The target is a DUF6908 domain-containing protein from Bacteroidota.

Target sequence: MKALNQFSTKIFCELLDRMQGKQHLKIINEPFMPLTIERIGNIYWENGQLVSLCHYYQQNGDLMQDPEMCFVFVDQREKDKTAYEKVMIVPYLYQQANLGIYQESMLFKNDVVVHCDTDLQAEQTNFANQWLQNIVEQGFLKNGQIQPS

Starting minibinder: RRYRREVDLSEEETFENLVAIFFWPFAYLSGGNGDASEEELKERAIKEAEKALEYIREEEEKRQ

Computed backbone of the complex, before any changes:
Amino acid sequence: MKALNQFSTKIFCELLDRMQGKQHLKIINEPFMPLTIERIGNIYWENGQLVSLCHYYQQNGDLMQDPEMCFVFVDQREKDKTAYEKVMIVPYLYQQANLGIYQESMLFKNDVVVHCDTDLQAEQTNFANQWLQNIVEQGFLKNGQIQPS
Amino acid sequence: RRYRREVDLSEEETFENLVAIFFWPFAYLSGGNGDASEEELKERAIKEAEKALEYIREEEEKRQ
């Protein structure tokens, strides 16, 4: 398995902090597709949370993922919130509606991860590192307008 | 719902997978501190795998 690098981990944590404990956040940053962040569950693993990160566009009234990724998020920081080495973020799902792509690198029994395709999972991490870099460069953290739900 | 795909594994395969799966985050999150041996991390992973297997059994009983 491969976790996000330290830069990506910091950016992901900043996105989560902007949720302020809510379950869903939408960031609008024209002319780019809106970005959403959503807490989608818990897992047994180290009190982890499941989080979705998604760009959407609309086609004939349908919301189309381009892309969506889901992550296991484990945060063992205590008082030092800059201790990002104590945060583990691992993507496990990639989908992209316009290409017909739906790839799951982890399989479950209930809330427990019981299988991992390690090569696919590592590729998802490589993509997510680049995607989070793009999100920063496009100004989502600097210029984005938040629509809390 | 569609964010978690279920799999049908035997208990033996499930346990073996869980040991490997729990070993990785213990090694990752303890990395750089250096005090835990590989054997200590494996023992912790085995204990967590046993707990997780029991959790799975309990959750499946609730679904009857």
């Amino acid at each position: 398995m491969k976790a996000l690098n330290q830069f990506s981990t910091k950016i992901f944590c900043e996105l989560l902090d902007r949720m302020q404990g809510k379950q869903h956040l939408k960031i609008i940053n024209e002319p780019f597709m809106p970005l959403t962040i959503e807490r989608i569950g818990n897992i047994y693993w180290e009190n982890g949370q499941l989080v979705s990160l998604c760009h959407y566009y609309q086609q004939n009234g349908d919301l189309m993922q381009d892309p969506e990724m889901c992550f296991v998020f484990v945060d063992q920081r205590e008082k030092d919130k800059t201790a990002y080495e104590k945060v583990m973020i691992v993507p496990y799902l990639y989908q992209q509606a316009n290409l017909g792509i739906y790839q799951e690198s982890m399989l479950f029994k209930n809330d427990v991860v019981v299988h991992c395709d390690t090569d696919l999972q590592a590729e998802q991490t490589n993509f997510a590192n680049q995607w989070l870099q793009n999100i920063v460069e496009q100004g989502f953290l600097k210029n984005g307008q938040i629509q809390p739900s | 719902r569609r964010y978690r795909r279920e799999v049908d594994l035997s208990e033996e395969e499930t346990f073996e997978n869980l040991v490997a799966i729990f070993f990785w985050p213990f090694a990752y999150l303890s990395g750089g501190n250096g005090d835990a041996s590989e054997e200590e991390l494996k023992e912790r992973a085995i204990k967590e795998a046993e707990k997780a297997l029991e959790y799975i059994r309990e959750e499946e009983e609730k679904r009857q």

All structures here are computed, and every verdict on whether binding rises, falls or holds is a prediction rather than a measurement.

## Lysine 51

In the starting design, our first reference, binder Lys51 in helix 2 only grazes target Tyr44. What does K51F do? Predicted affinity is essentially unchanged, and the reference stays. The ring also just brushes that tyrosine, so the position seems too peripheral to exploit an aromatic.

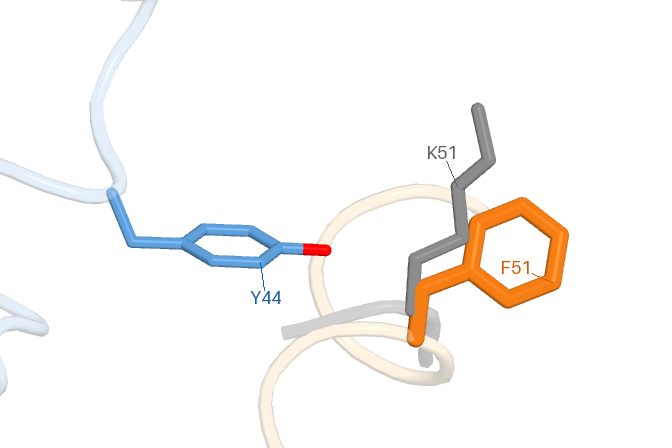
K51F beside target Tyr44, with the old side chain gray, the new one orange and target residues blue. Each close-up shows one of several predicted models, with close polar atoms joined by dashes; the discussion ignores those that don't recur across predictions.

## Loop and both helices

In the binder's N-terminal loop, Val7 touches target Leu107 and pairs backbones with Phe108. Binder Asn17 hydrogen-bonds to the target's Val114 backbone, while binder Tyr55 meets target Tyr44, Val112 and Asp111. How do V7I, N17D and Y55A fare together? They are predicted to bind worse. Ile7 shifts to target Val114 and loses the backbone pairing, Asp17 loses its hydrogen bond, and Ala55 makes no lasting contact. Any of these losses could be responsible.

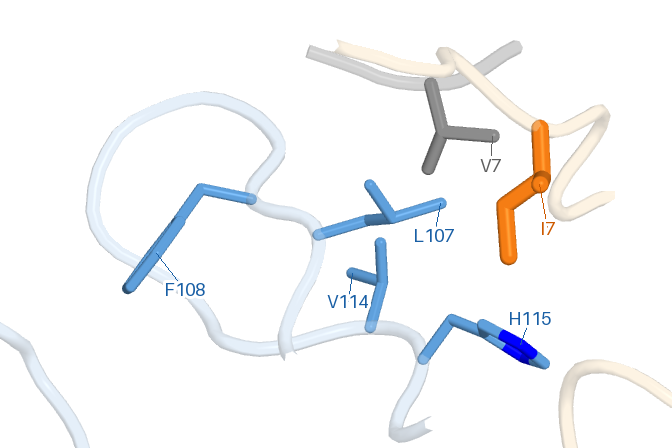
V7I with target Leu107, Phe108, Val114 and His115.

## Positions 14, 24 and 47

In helix 1, binder Thr14 hydrogen-bonds to target Lys109 and touches Val114, and binder Trp24 lies against the target's N-terminus, Met88 and Val90. Binder Lys47 has no stable partner. What follows from T14I, W24P and K47E? Predicted affinity decreases sharply. Ile14 touches the same residues but cannot hydrogen-bond, Pro24 scarcely reaches target Met1, and Glu47 stays unengaged. Replacing a large ring with helix-straining proline is a likely cause, though untested alone.

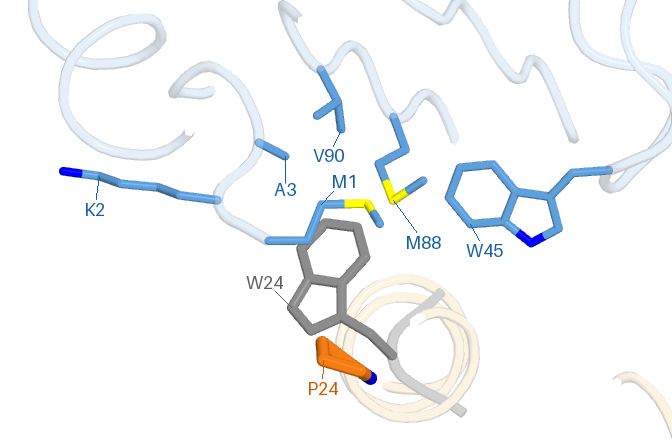
W24P with target Met1, Lys2, Ala3, Trp45, Met88 and Val90.

## Two charge changes

Binder Thr14 bonds to target Lys109 and touches Val114, whereas binder Glu50 has no regular target contact. What about T14D with E50K? The pair is predicted to destabilize the complex. Asp14 forms a salt bridge with target Lys109 but leaves Val114, and Lys50 finds no partner. Threonine may suit this spot by offering both a hydroxyl and a methyl group.

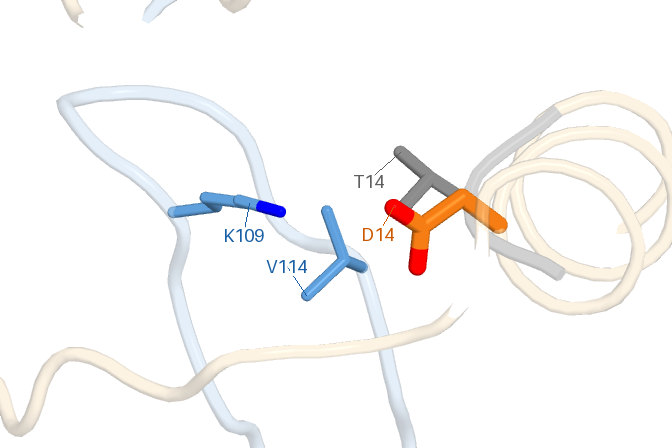
T14D with target Lys109 and Val114.

## Positions 6 and 52

Binder Glu6 rests against target Lys109 and hydrogen-bonds to the Asn110 backbone; binder Ala52 touches target Tyr44. How does the complex take E6L and A52P? They are predicted to be strongly deleterious, and the binder can no longer be placed reliably. Leucine lacks glutamate's polar group and proline may distort helix 2, but their effects cannot be separated.

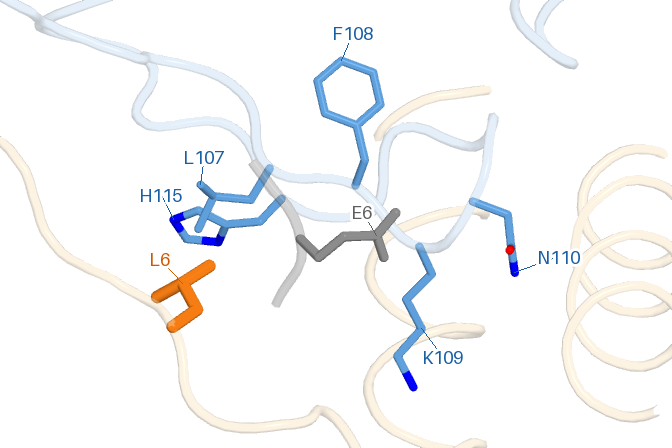
E6L, overlaid on the reference pose, with target Leu107, Phe108, Lys109, Asn110 and His115.

## Three aromatic substitutions

Binder Arg5 forms a salt bridge with target Glu104 and, like binder Val7, pairs with the target's Phe108 backbone. Binder Ile21 contacts target Met1 and Val113 through His115. What do R5F, V7W and I21W bring? The variant is predicted to bind worse. The salt bridge and backbone pairing disappear, although Trp7 reaches target Leu107 and His115, and Trp21 retains only target Met1 and Val113. Bulky rings may fit poorly along this target strand.

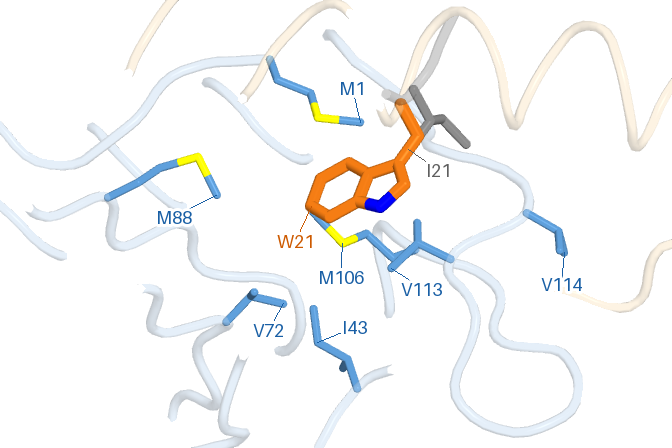
I21W with target residues including Met1, Met88, Val113 and Val114.

## Tyrosine 3

Binder Tyr3 lies against target Ile40, Glu68 and Cys70, with hydrogen bonds to Glu68 and Tyr92. What happens with Y3M? The mutation is predicted to be neutral and is not kept. Met3 settles against target Ile40 and Leu50 without those bonds, suggesting that nonpolar contact can serve here.

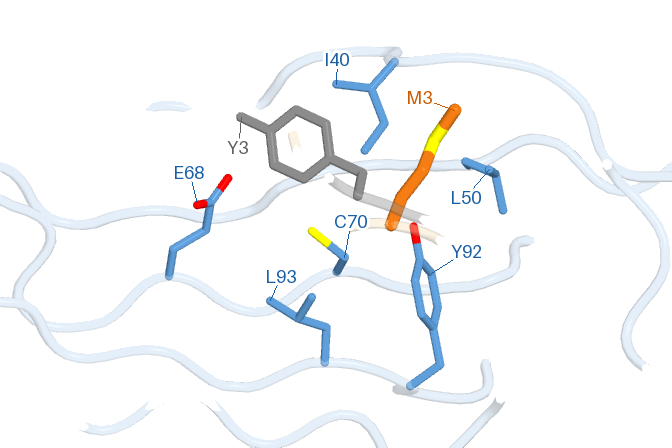
Y3M with target Ile40, Leu50, Glu68, Cys70, Tyr92 and Leu93.

## The middle of helix 1

Binder Phe22 touches target Tyr44 and Trp45, binder Trp24 covers the target's N-terminus, Met88 and Val90, and binder Pro25 meets target Trp45 and Met88. Where do F22M, W24Y and P25V lead? Predicted affinity increases, making this the new reference. Met22 keeps target Trp45, and Val25 keeps both of proline's partners. Tyr24 touches target Met1, Lys2 and Met88, and hydrogen-bonds to the Ala3 backbone rather than that of Met1. Removing proline may steady the helix, but no single mutation can claim the gain.

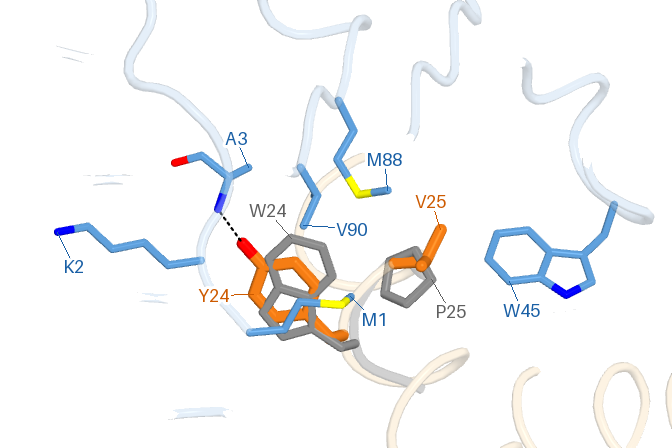
W24Y and P25V with target Met1, Lys2, Ala3, Trp45, Met88 and Val90.

## The end of helix 2

Binder Ile56 contacts target Lys109 and Val112, and binder Arg63 hydrogen-bonds to target Asn110. Do I56V and R63K make a difference? Predicted binding holds about level, so the reference stands. Both replacements keep the same partners, probably because they preserve the original chemistry.

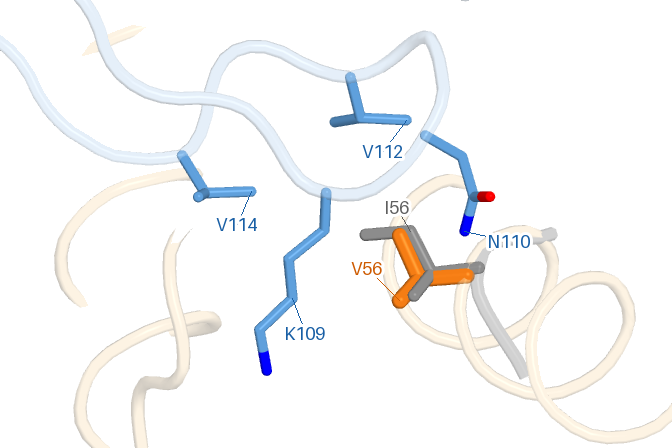
I56V with target Lys109, Asn110, Val112 and Val114.

## Positions 4, 6 and 18

Binder Arg4 lies along target Leu50, Phe108 and Asp111. Like binder Glu6, it hydrogen-bonds to the target's Asn110 backbone, while binder Leu18 touches target Val114. What comes of R4I, E6K and L18K? They are predicted to destabilize the complex severely, leaving no dependable binding geometry. Lys6 could repel target Lys109, and Lys18 puts charge at a nonpolar contact, but neither explanation is isolated.

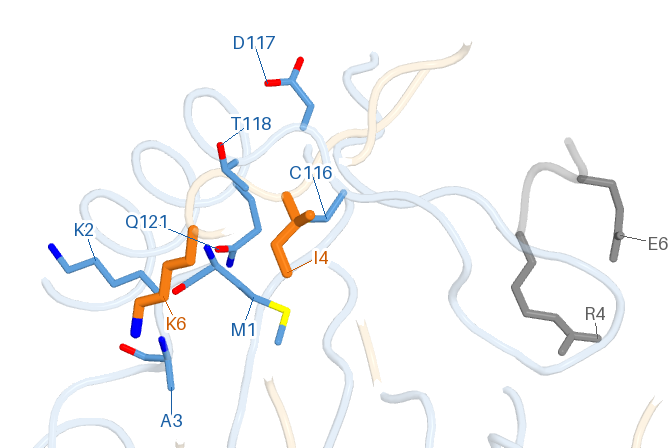
R4I and E6K, overlaid on the reference pose, with target residues including Met1, Cys116, Asp117 and Gln121.

## Along helix 1

Binder Thr14 bonds to target Lys109, binder Ile21 contacts target Trp45, Val113 and Val114, and binder Tyr28 meets target Ala3, Leu4 and Met88. How do T14I, I21V and Y28V perform? The variant is predicted to bind much worse. Ile14 retains only target Val114, Val21 only Trp45, and Val28 only Met88. Shorter side chains and lost hydrogen bonds plausibly loosen the helix's hold.

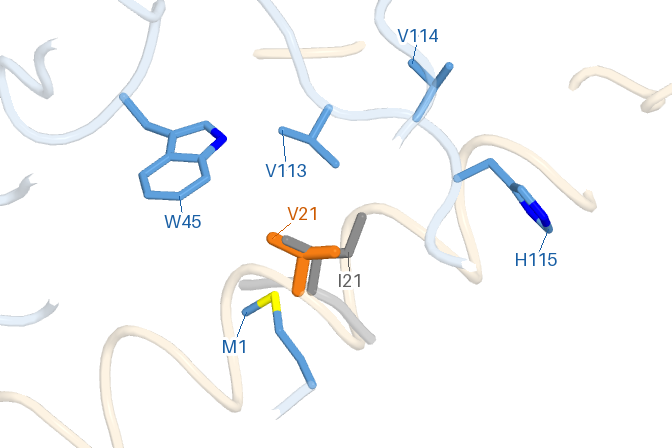
I21V with target Met1, Trp45, Val113, Val114 and His115.

## Leucine 29

Binder Leu29 touches target Gln76, Lys86 and Met88. What is the effect of L29F? It is predicted to stabilize the complex and joins the reference. Phe29 keeps those partners and adds target Val74 and Val87, while binder Tyr28 gains contact with target Val87 and a hydrogen bond to its backbone. The broader ring likely fills this largely nonpolar patch more completely.

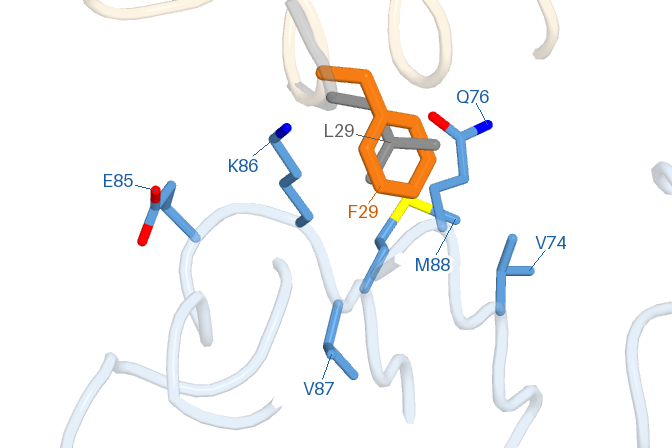
L29F with target Val74, Gln76, Glu85, Lys86, Val87 and Met88.

## Glutamate 48

Binder Glu48 in helix 2 has no persistent target contact. What does reversing its charge with E48K do? Predicted affinity decreases. Lys48 does form a salt bridge with target Glu46, so the contacts leave this result unexplained.

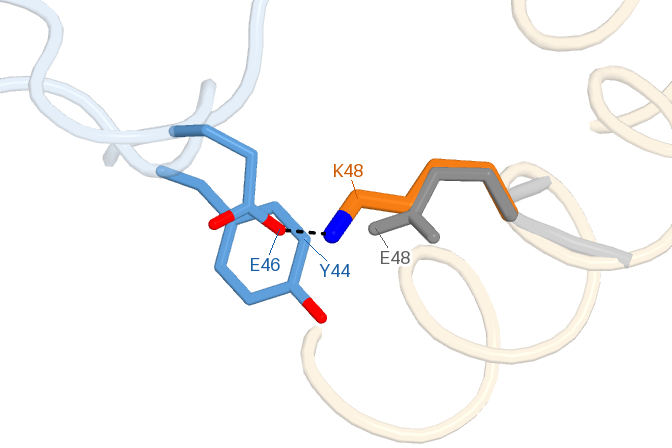
E48K with target Tyr44 and Glu46.

## Positions 29 and 55

Binder Phe29 covers the patch around target Val74 and Met88; binder Tyr55 touches target Tyr44 and Val112 and hydrogen-bonds to Asp111. What about F29P with Y55S? The combination is predicted to be highly deleterious. Pro29 loses its hold on the target, and Ser55 keeps only target Tyr44. Stripping rings from both helices probably costs too much contact surface.

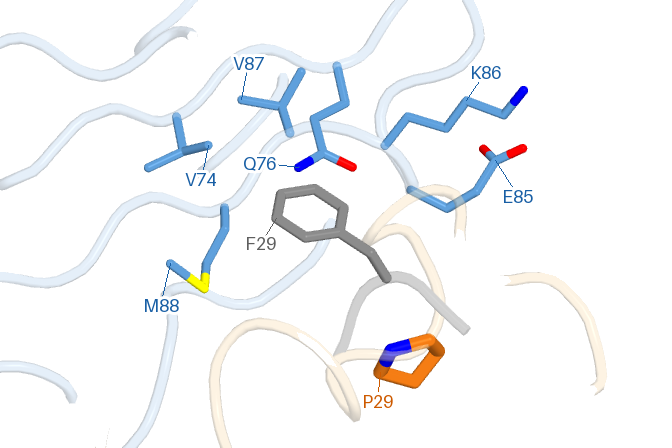
F29P with target Val74, Gln76, Glu85, Lys86, Val87 and Met88.

## The N-terminus and helix 2

Binder Arg1 has no settled partner, binder Tyr55 bonds to target Asp111, and binder Glu60 skims target Lys109 and Asn110. How do R1S, Y55H and E60D compare? Predicted affinity barely moves, and the reference remains. Ser1 bonds to the target's Ile40 backbone, His55 keeps target Tyr44 and Asp111, and Asp60 forms a salt bridge with target Lys109. However, binder Leu9 and Thr14 lose their hydrogen bonds to that lysine, so gains and losses may cancel.

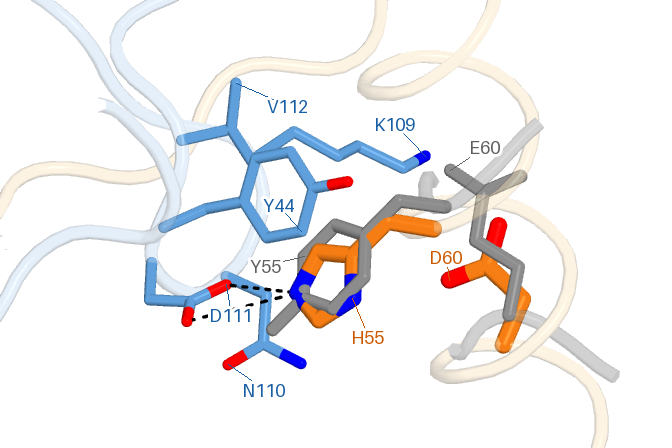
Y55H and E60D with target Tyr44, Lys109, Asn110, Asp111 and Val112.

## Positions 10 and 60

Binder Ser10 and Glu60 both lie at the fringe of target Lys109. What happens with S10R and E60P? The variant is predicted to bind far worse, with no trustworthy placement on the target. Arginine may repel that lysine, and proline may disrupt helix 2.

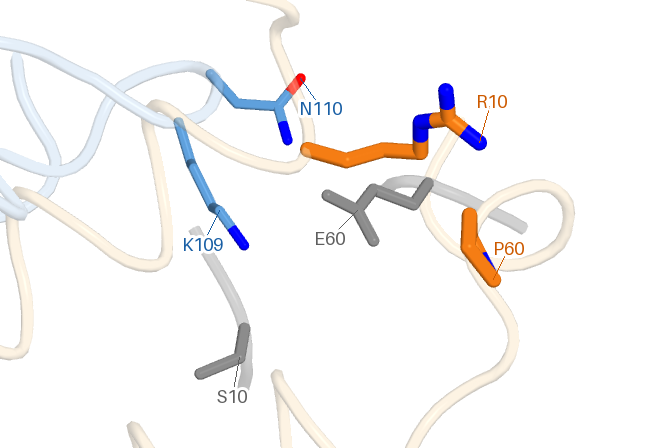
E60P and S10R, overlaid on the reference pose, with target Lys109 and Asn110.

## Two tyrosines

Binder Tyr28 contacts target Ala3, Val87 and Met88 and bonds to the Val87 backbone; binder Tyr55 meets target Tyr44, Asp111 and Val112. What do Y28W and Y55R yield? They are predicted to destabilize the complex. Trp28 loses target Val87, hydrogen bond included, while Arg55 forms a salt bridge with target Asp111 but leaves Val112. Tyrosine's combination of ring and hydroxyl may fit these sites better.

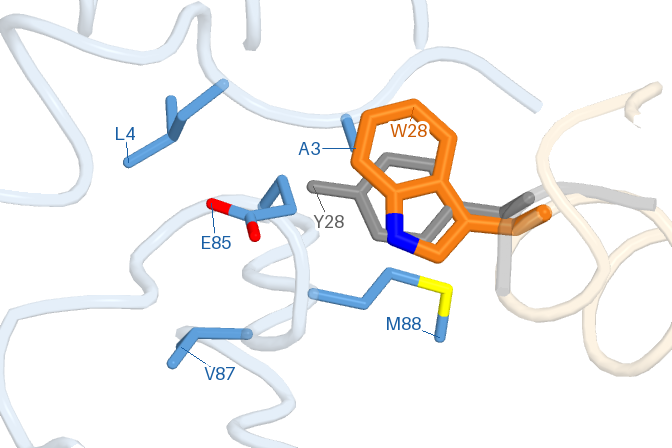
Y28W with target Ala3, Leu4, Glu85, Val87 and Met88.

## Positions 4 and 25

Binder Arg4 touches target Leu50 and Phe108, bonds to the Asn42 backbone and forms a salt bridge with Asp111. Binder Val25 meets target Trp45 and Met88. How do R4Q and V25A fare? They are predicted to be beneficial and are both carried forward. Gln4 keeps only the nonpolar contacts, and Ala25 keeps both partners. Nearby, binder Arg2 gains a salt bridge with target Glu68, and binder Tyr3 reaches target Gln95 and Tyr102. The loop may sit better, or alanine may favor the helix.

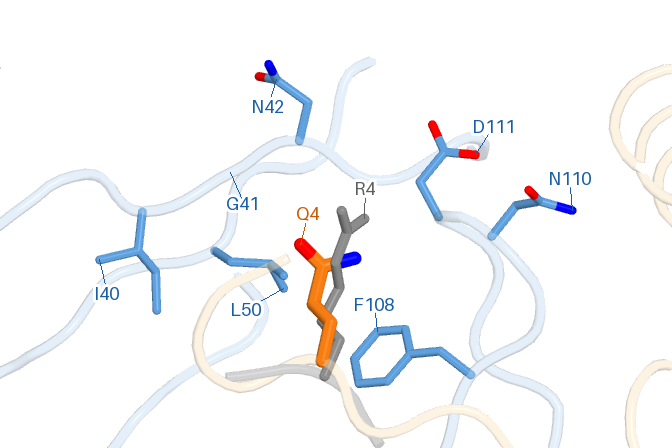
R4Q with target residues including Asn42, Leu50, Phe108 and Asp111.

## What the target favors

The best design carries R4Q, F22M, W24Y, P25A and L29F, and is predicted to bind far better than the start.

Final sequence: RRYQREVDLSEEETFENLVAIMFYAFAYFSGGNGDASEEELKERAIKEAEKALEYIREEEEKRQ

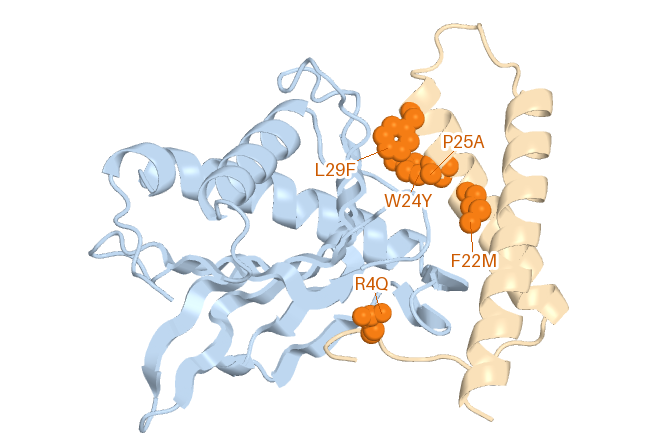
The whole final complex, with the target pale blue, the binder pale orange and side chains that differ from the start as orange spheres.

So what does this target want? The predictions favor a loop whose Arg5 and Val7 pair with the target's Phe108 backbone, with Arg5 and Glu6 complementing target Glu104 and Lys109. Binder position 3 accepts tyrosine or methionine, and position 4 does not need a charge.

On helix 1, they favor Thr14 and Asn17 for hydrogen bonds, and nonpolar Leu18 and Ile21 against target Val114. Around target Trp45 and Met88, the preferred binder set is Met22, a small nonpolar residue at 25, tyrosines at 24 and 28, and phenylalanine at 29, the only gain traced to a single mutation. On helix 2, position 55 appears to prefer a hydrogen-bonding ring, tyrosine or histidine, and position 56 accepts isoleucine or valine.

The predictions argue against helical prolines, shrinking the contacting aromatics to small residues, bulky rings at binder positions 5, 7 and 21, and added positive charge near target Lys109, although these lessons come from combined mutations. A new salt bridge alone is no assurance of better predicted binding.